The target is a bacterial DUF551 domain-containing protein.

Target sequence: MEWIKCISGQMPEDDERYKGKKVINVIATTNKGVVTKVQRIFNDYANIWYWGRICGGMRAWMPLPEPYKEKH

Starting antibody Fv, with each chain numbered sequentially: VH: QVQLVQSGGGVVQPRRSLRLSCAASGFTFSDYHMHWVRQAPGKGLEWVAVIWDDGSNKYYADSVKGRFTVSRDNSKNTLYLQMNSLRAEDTSVYYCARLDDLGYDGLNITYDMATWGQGTLVTVSS VL: QPVLTQPPSASGSPGQRVTISCSGSSSNIDEDSVNWYQQLPGTAPKLLIYSNNKRLSGVPDRFSGSKSGTSASLAISGLQSEDEAVYYCAAFFPSVTPGDVFGGGTKLTVL

Co-folded model of the target and the binder:
Amino acid sequence: MEWIKCISGQMPEDDERYKGKKVINVIATTNKGVVTKVQRIFNDYANIWYWGRICGGMRAWMPLPEPYKEKH
Amino acid sequence: QVQLVQSGGGVVQPRRSLRLSCAASGFTFSDYHMHWVRQAPGKGLEWVAVIWDDGSNKYYADSVKGRFTVSRDNSKNTLYLQMNSLRAEDTSVYYCARLDDLGYDGLNITYDMATWGQGTLVTVSS
Amino acid sequence: QPVLTQPPSASGSPGQRVTISCSGSSSNIDEDSVNWYQQLPGTAPKLLIYSNNKRLSGVPDRFSGSKSGTSASLAISGLQSEDEAVYYCAAFFPSVTPGDVFGGGTKLTVL
């Protein structure tokens, strides 16, 4: 898996797989180096995207992996 | 000894202004988002405003938007609420609260308001 | 604006179990974490329960939280006179409002 740096034009909302979503669940690395699941959220009230429920910023993000599927 | 000590409350006439202060100690103030929450006499809790740890973003409840300004001075460890154009319905006890880091379970970091100031009463009376 | 609905009052005798409910719109509360606050007379709110069912450090284990579908509950077992307070549920509805939404509060009377 490849980390995507949090810069303008490369945020989760810029990714086609999340088109039309207002809450995007991703894996992110915080500015303090902690790897966590986190939400990228569109706030209709403020008309902006932000990172939810965490103080500080994110350095990078990646998509959640696809669910494991059993073989038959 | 994490503390939030509030000041600046009082009785004011309608359409006047007041600034509340919330002085922080015992923690690195610049690491935390800060909130204002108010409670009218005999009523429930109402969220008022939030300011990011670095001051970069500010958001307000509709009831105060355009009249109230949240700010912080990280060099003085102090949170402020500037309240302009005060109305009778702004009469409340005002609380500052820190968005606390409650832990990391290897998947999620949890933040919620667990550290509160003592509250300060603002009475808007004609 | 999302609304969290609580009964305005609840009561119980010492030693009993009491449950306080919190209901919201089905899609929002179903996806979000619910917190519970205790407010003793003349004091600031105190966080008791976060993430639906996790007790903050120092909260007695007779306080418990749960969430099922669109509804959340705070249960208090072994009720004591010191539990007489107002209890608020709260949730964050990230795409609707920039701050927490509080329920109207439930005044618990210990008989």
């Amino acid at each position: 898996m490849e980390w995507i740096k949090c810069i303008s034009g490369q945020m989760p909302e810029d990714d086609e797989r999340y088109k039309g979503k207002k809450v995007i669940n991703v894996i992110a690395t915080t500015n303090k180096g902690v790897v966590t699941k986190v939400q990228r959220i569109f706030n209709d009230y403020a008309n902006i995207w932000y990172w939810g429920r965490i103080c500080g910023g994110m350095r990078a993000w990646m998509p959640l992996p696809e669910p494991y599927k059993e073989k038959h | 000894q994490v503390q939030l000590v509030q000041s600046g409350g009082g009785v004011v006439q309608p359409r006047r202004s007041l600034r509340l202060s919330c002085a922080a100690s015992g923690f690195t103030f610049s690491d935390y988002h800060m909130h204002w929450v108010r409670q009218a006499p005999g009523k429930g809790l109402e969220w008022v405003a939030v300011i990011w740890d670095d001051g970069s973003n500010k958001y307000y409840a509709d009831s105060v938007k355009g009249r109230f300004t949240v700010s912080r001075d990280n060099s003085k460890n102090t949170l402020y609420l500037q309240m302009n154009s005060l109305r009778a319905e702004d009469t409340s006890v005002y609380y500052c609260a820190r968005l606390d880091d409650l832990g990391y379970d290897g998947l999620n970091i949890t933040y919620d308001m667990a550290t509160w100031g003592q509250g300060t009463l603002v009475t808007v009376s004609s | 604006q999302p609304v969290l609905t609580q009964p305005p009052s609840a009561s119980g005798s010492p030693g009993q179990r009491v449950t306080i409910s919190c209901s919201g719109s089905s899609s929002n509360i179903d996806e979000d974490s619910v917190n519970w606050y205790q407010q003793l007379p003349g004091t600031a709110p105190k966080l008791l329960i976060y993430s639906n069912n996790k007790r903050l450090s120092g909260v007695p284990d007779r306080f418990s939280g749960s969430k099922s579908g669109t509804s959340a509950s705070l249960a208090i077992s072994g009720l004591q006179s010191e539990d007489e307070a107002v209890y608020y549920c709260a949730a964050f509805f990230p795409s609707v409002t920039p701050g927490d939404v509080f329920g109207g509060g439930t005044k618990l009377t210990v008989l």

All structures here are predicted, and every statement about binding rests on computed assessments of their interfaces rather than on measurement.

The first candidate carries heavy-chain Ile109Asn, in CDR-H3, and scores far below the starting design, which remains the template. Ile109 rests against the target's Val34 and Thr36, and its backbone forms a hydrogen bond with Thr36. With asparagine, the complex cannot be modelled with confidence, so there are no new contacts to compare. A polar amide is probably a poor substitute for a hydrocarbon side chain on this strand surface.

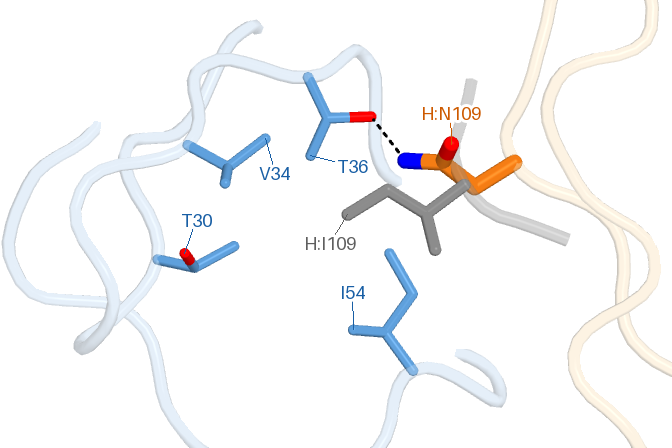
Heavy-chain Ile109Asn beside target Thr30, Val34, Thr36 and Ile54, with the old side chain in gray, the new one in orange and target residues in blue. In every panel, a dashed line is a polar contact in that particular model; a bond that most other predictions lack is treated as absent in the text.

Light-chain Pro94Arg and Val96Leu, made together in CDR-L3, are predicted to strengthen binding, and the candidate becomes the template. Pro94 touches only the target's Ile41. Arg94 keeps that contact, lies along Gln39 and hydrogen-bonds to it, and makes backbone hydrogen bonds with target Asn43 and Tyr50. Leu96 merely grazes target Asn43 and Tyr45, much as valine grazed Tyr45, while the backbone of light-chain Thr97 gains a bond to Asn43. Removing proline frees a backbone NH and relaxes a constraint on the loop, which may allow this closer fit, although the two edits cannot be credited separately.

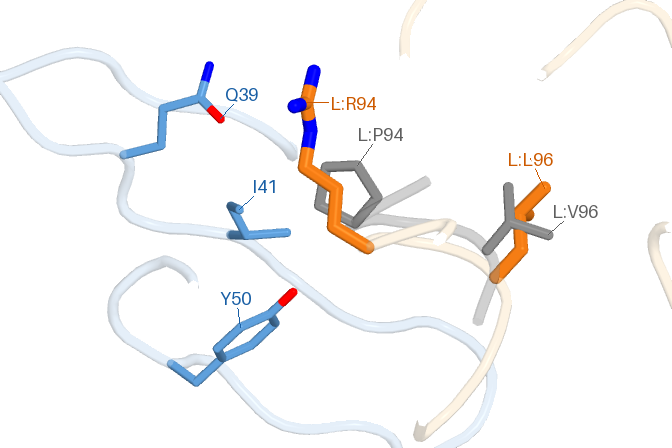
Light-chain Pro94Arg and Val96Leu, with target Gln39, Ile41 and Tyr50.

With heavy-chain Asp112Pro, the candidate falls far below the template. In the template, this CDR-H3 aspartate forms a salt bridge with the target's Arg53, whereas the variant yields no reliable binding geometry. Proline removes the charge and restricts the backbone, and either could contribute.

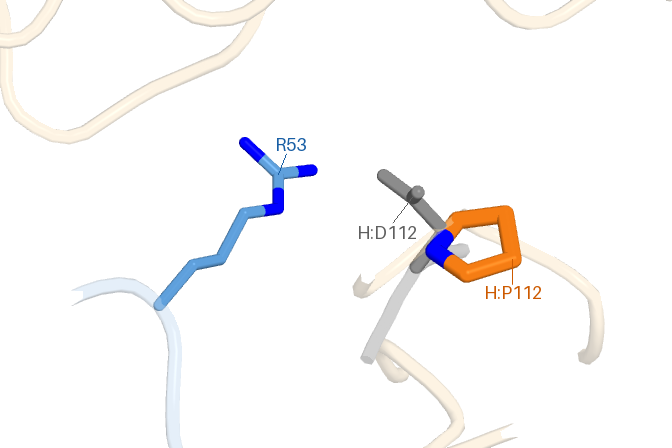
Heavy-chain Asp112Pro near target Arg53, with the variant laid onto the earlier design's pose.

Light-chain Ser95Arg scores above the template and is carried forward. Serine at this CDR-L3 position holds the target's Asp44 through a backbone-to-backbone hydrogen bond. Arginine preserves that bond and adds a salt bridge to the same residue, a hydrogen bond to the backbone of target Phe42, and contact with Lys22 and Val23. Its positive charge comes close to that of Lys22, but the pairing with Asp44 and the added surface appear to outweigh the repulsion.

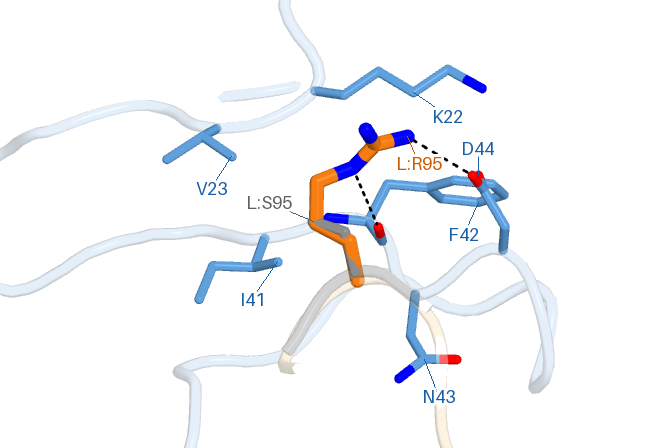
Light-chain Ser95Arg among target Lys22, Val23, Ile41, Phe42, Asn43 and Asp44.

Heavy-chain Asp112Trp is predicted to weaken binding greatly and is set aside. The aspartate that pairs with target Arg53 gives way to a bulky, neutral ring, and again no trustworthy complex emerges. Since proline and tryptophan differ so much in shape, the loss of the carboxylate is the simplest explanation common to both.

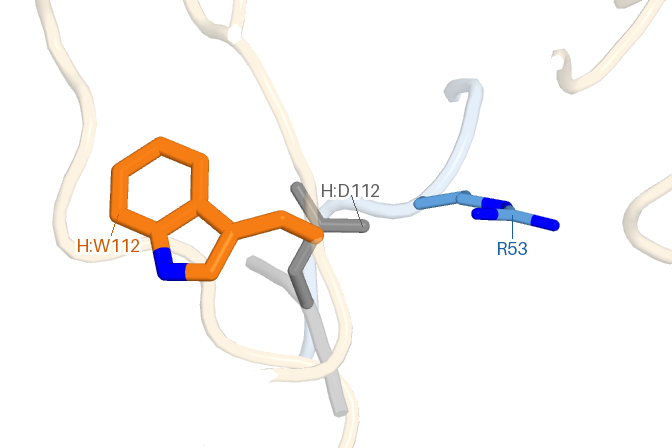
Heavy-chain Asp112Trp next to target Arg53.

The candidate with heavy-chain Ile109Leu scores about level with the template, which keeps isoleucine. Where Ile109 touches both target Val34 and Thr36, leucine touches Thr36 and bonds to it through the backbone. The neighbouring heavy-chain Asn108 also comes into contact with target Lys37. Taken with the asparagine result, this suggests that hydrophobic character matters more here than the exact branching of the side chain.

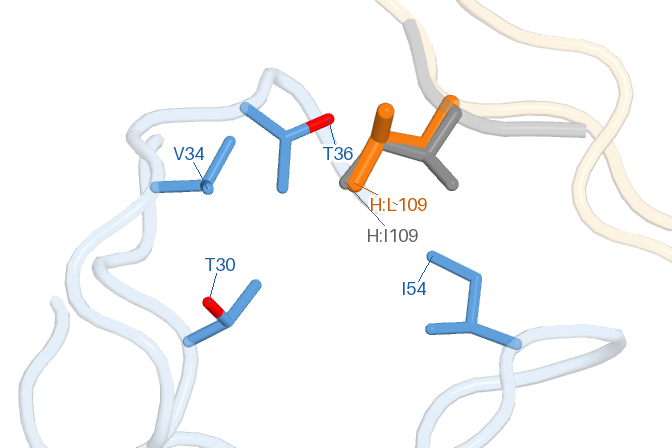
Heavy-chain Ile109Leu with target Thr30, Val34, Thr36 and Ile54.

Light-chain Arg95His scores below the template, so arginine stays. Histidine retains the hydrogen bonds to the backbones of target Phe42 and Asp44 and leans on Ile41, but it loses the Asp44 salt bridge and the contacts with Lys22 and Val23. Shorter and mostly neutral, it apparently gives up more than it gains by easing the repulsion from Lys22. Distant changes may contribute too: heavy-chain Asp31 loses its salt bridge with target Lys32, which now hydrogen-bonds to heavy-chain Tyr32, and heavy-chain Asp53 loses its bond to the backbone of target Gly56.

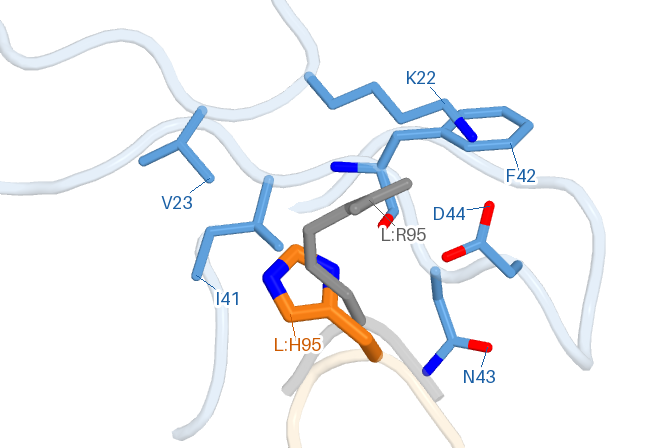
Light-chain Arg95His among target Lys22, Val23, Ile41, Phe42, Asn43 and Asp44.

Light-chain Pro98Leu, further along CDR-L3, is predicted to strengthen binding and enters the template. Proline sits against the target's Tyr45, whereas leucine settles against Asn43 and Tyr50. An aliphatic side chain is a natural partner for an aromatic ring, and leucine's longer reach toward Tyr50, perhaps helped by a freer backbone, is a plausible source of the gain.

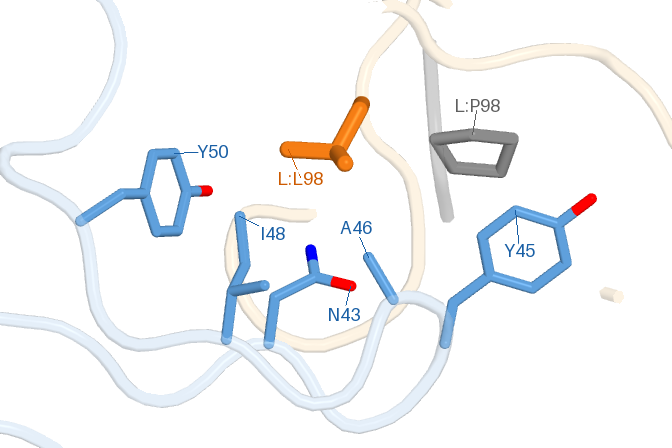
Light-chain Pro98Leu with target Asn43, Tyr45, Ala46, Ile48 and Tyr50.

In CDR-H1, heavy-chain Asp31Ile puts the candidate below the template and is dropped. The salt bridge with target Lys32 is replaced by simple contact with Asn31 and Lys32. Heavy-chain Tyr32 gains a hydrogen bond to Lys32 and touches Cys55, but heavy-chain Asp53, Tyr59 and Tyr60 lose their links to target Gly56, Ala46 and Tyr45, respectively. Nonpolar contact seems an inadequate exchange for a charge pair at this polar site.

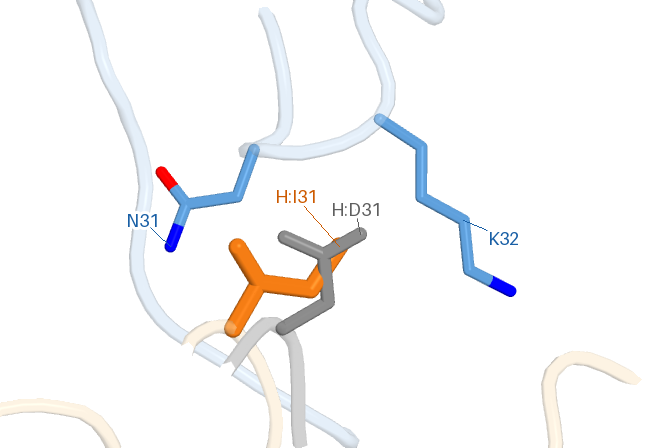
Heavy-chain Asp31Ile near target Asn31 and Lys32, with the old binder laid onto the new pose.

Light-chain Arg94Lys leaves predicted binding essentially unchanged, and the template stands. Lysine gives up the interactions with target Gln39, touches Val23 and Ile41, and keeps the backbone hydrogen bonds to Asn43 and Tyr50. Arginine's hydrogen bond to Gln39 therefore looks dispensable.

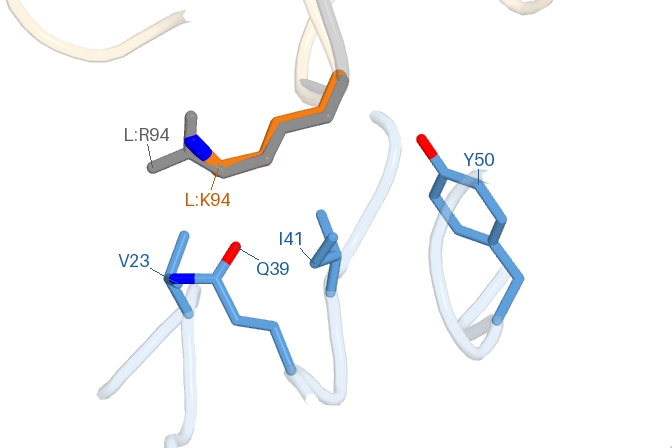
Light-chain Arg94Lys with target Val23, Gln39, Ile41 and Tyr50.

A candidate combining heavy-chain Asp31Ser and Leu99Phe scores below the template and is not retained. Serine only brushes target Lys32 and Cys55, with no salt bridge. In CDR-H3, Phe99 keeps leucine's contacts with target Arg53 and Cys55 and extends to Ile54. Elsewhere, light-chain Arg94 reaches target Val23, while heavy-chain Tyr104 no longer rests on Val35. Losing the charge at position 31 could explain the decline, as with isoleucine, but the effect of phenylalanine is not isolated.

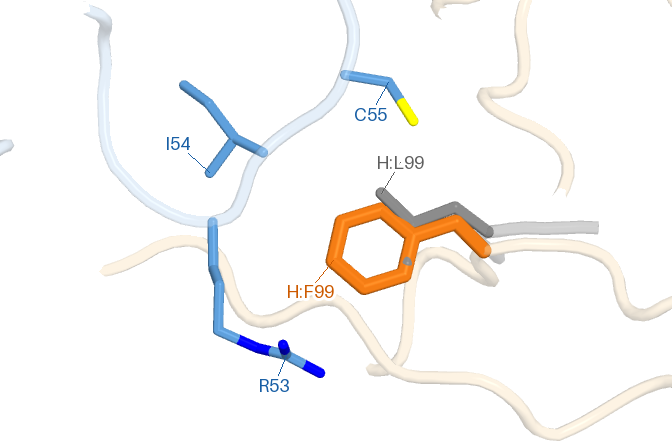
Heavy-chain Leu99Phe against target Arg53, Ile54 and Cys55.

With light-chain Leu98Ile, the candidate scores about the same as the template, so leucine remains. Isoleucine keeps the contact with target Tyr50 and exchanges Asn43 for Tyr45. Heavy-chain Lys65 loses a hydrogen bond to Tyr45, and heavy-chain Tyr104 and Ile109 lose side-chain contact with target Val35 and Val34, at no evident net cost. Both leucine and isoleucine reach Tyr50 where proline does not, supporting that contact as the useful feature.

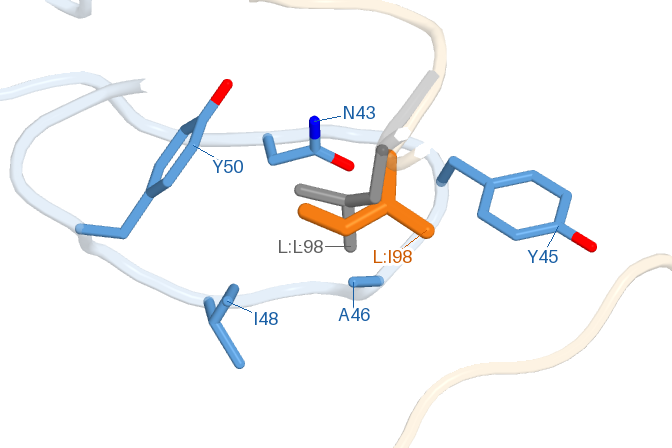
Light-chain Leu98Ile with target Asn43, Tyr45, Ala46, Ile48 and Tyr50.

Light-chain Arg94Leu makes no appreciable difference to predicted binding, and arginine is kept. Leucine has neither a charge nor any interaction with target Gln39, yet it still covers Ile41 and makes the backbone bonds to Asn43 and Tyr50. These features, shared by arginine, lysine and leucine, are probably what the position contributes.

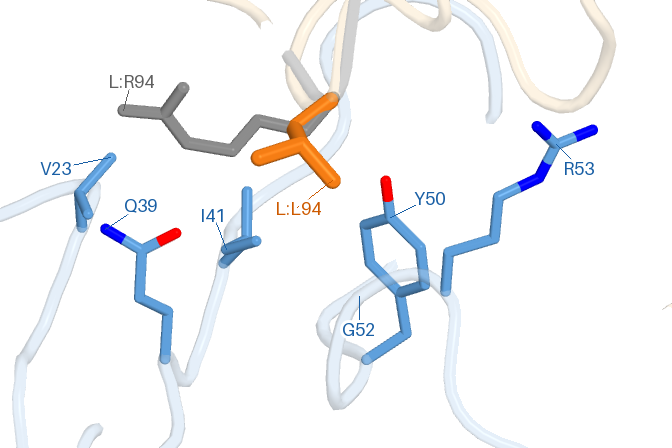
Light-chain Arg94Leu with target Val23, Gln39, Ile41, Tyr50, Gly52 and Arg53.

Together, heavy-chain Leu99Tyr and light-chain Arg94Tyr score far below the template, and neither is carried forward. Tyr94 loses target Gln39 but retains the Ile41 contact and the backbone bonds, much as leucine does. Tyr99 touches and hydrogen-bonds to target Arg53 but leaves Cys55. The backbone of heavy-chain Tyr111 gains a bond to Arg53, while heavy-chain Tyr104 loses its hold on target Val34 and Val35, including the hydrogen bond to the Val35 backbone. This pattern suggests that a larger, polar ring at position 99 disturbs CDR-H3, though the paired edits leave the cause uncertain.

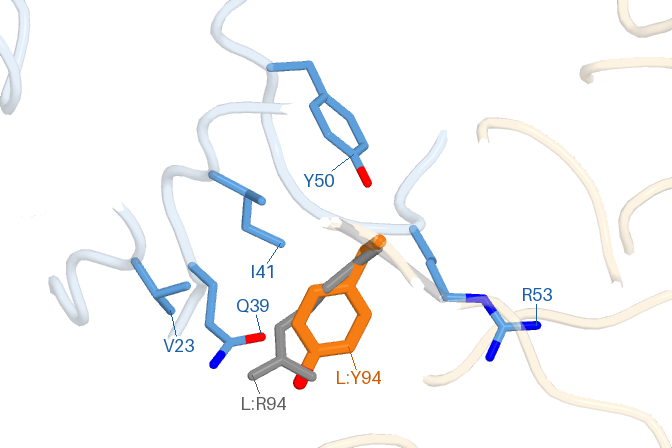
Light-chain Arg94Tyr with target Val23, Gln39, Ile41, Tyr50 and Arg53.

Heavy-chain Asp53Tyr and Asp112Asn, made in one candidate, are predicted to weaken binding sharply, and the template is unchanged. In CDR-H2, Asp53 hydrogen-bonds to the backbone of target Gly56, whereas tyrosine lies against Gly56 and bonds to the backbone of Gly57. Asn112 loses the salt bridge with target Arg53 and finds no lasting partner. The binder shifts on the target: heavy-chain Asp101 now pairs with Arg53 and touches Ile54, heavy-chain His33 moves from Cys55 to the Ile54 backbone, and heavy-chain Trp52 and Tyr60 lose their links to Ile48 and Tyr45. The result fits a need for negative charge at position 112, but Tyr53 may share the responsibility.

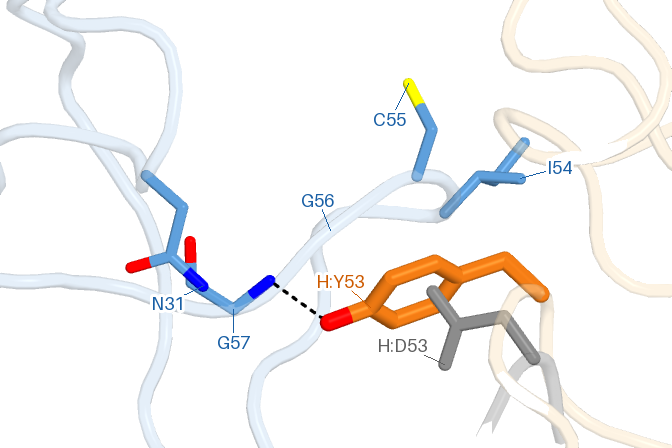
Heavy-chain Asp53Tyr with target Asn31, Ile54, Cys55, Gly56 and Gly57.

The best design overall carries light-chain Pro94Arg, Ser95Arg, Val96Leu and Pro98Leu with the original heavy chain. It scores far above the starting design, and its interface is predicted with confidence.

Final sequence: VH: QVQLVQSGGGVVQPRRSLRLSCAASGFTFSDYHMHWVRQAPGKGLEWVAVIWDDGSNKYYADSVKGRFTVSRDNSKNTLYLQMNSLRAEDTSVYYCARLDDLGYDGLNITYDMATWGQGTLVTVSS VL: QPVLTQPPSASGSPGQRVTISCSGSSSNIDEDSVNWYQQLPGTAPKLLIYSNNKRLSGVPDRFSGSKSGTSASLAISGLQSEDEAVYYCAAFFRRLTLGDVFGGGTKLTVL

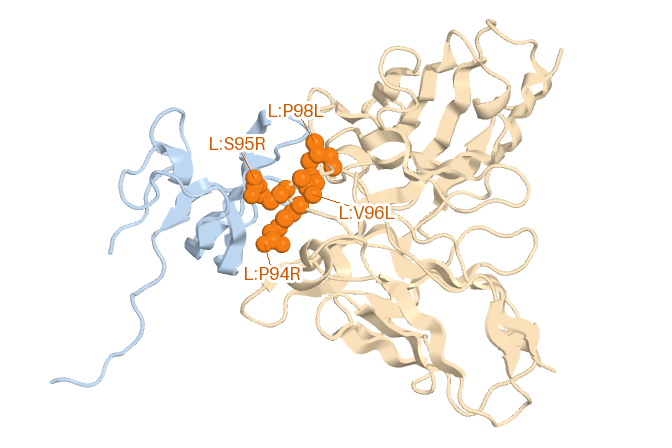
The final complex, with the target in pale blue, the binder in pale orange and the side chains that differ from the start as orange spheres.

Against this target, the predictions favor a CDR-L3 that fits closely along the stretch from Ile41 to Tyr50. Light-chain position 94 is best served by a residue that covers Ile41 and permits backbone bonds to Asn43 and Tyr50, with arginine, lysine and leucine about equal. Position 95 favors arginine, long and positive enough to pair with target Asp44, over serine or histidine. Position 98 favors leucine or isoleucine against Tyr50.

On the heavy chain, the predictions favor keeping Asp112 opposite target Arg53, Asp31 opposite Lys32, and an aliphatic residue at position 109 against Thr36. Tyr104, Leu107 and Tyr111 carry the contact with the target's Val34 to Lys37 strand and Arg53 to Cys55 loop, and Trp52 and Tyr59 meet Ile48, though none of these is tested by an edit. The changes to avoid are loss of the charge at heavy-chain 31 or 112 and a polar amide at 109. Aromatic replacements for heavy-chain Leu99 or Asp53 also warrant caution, although they appear only alongside other edits.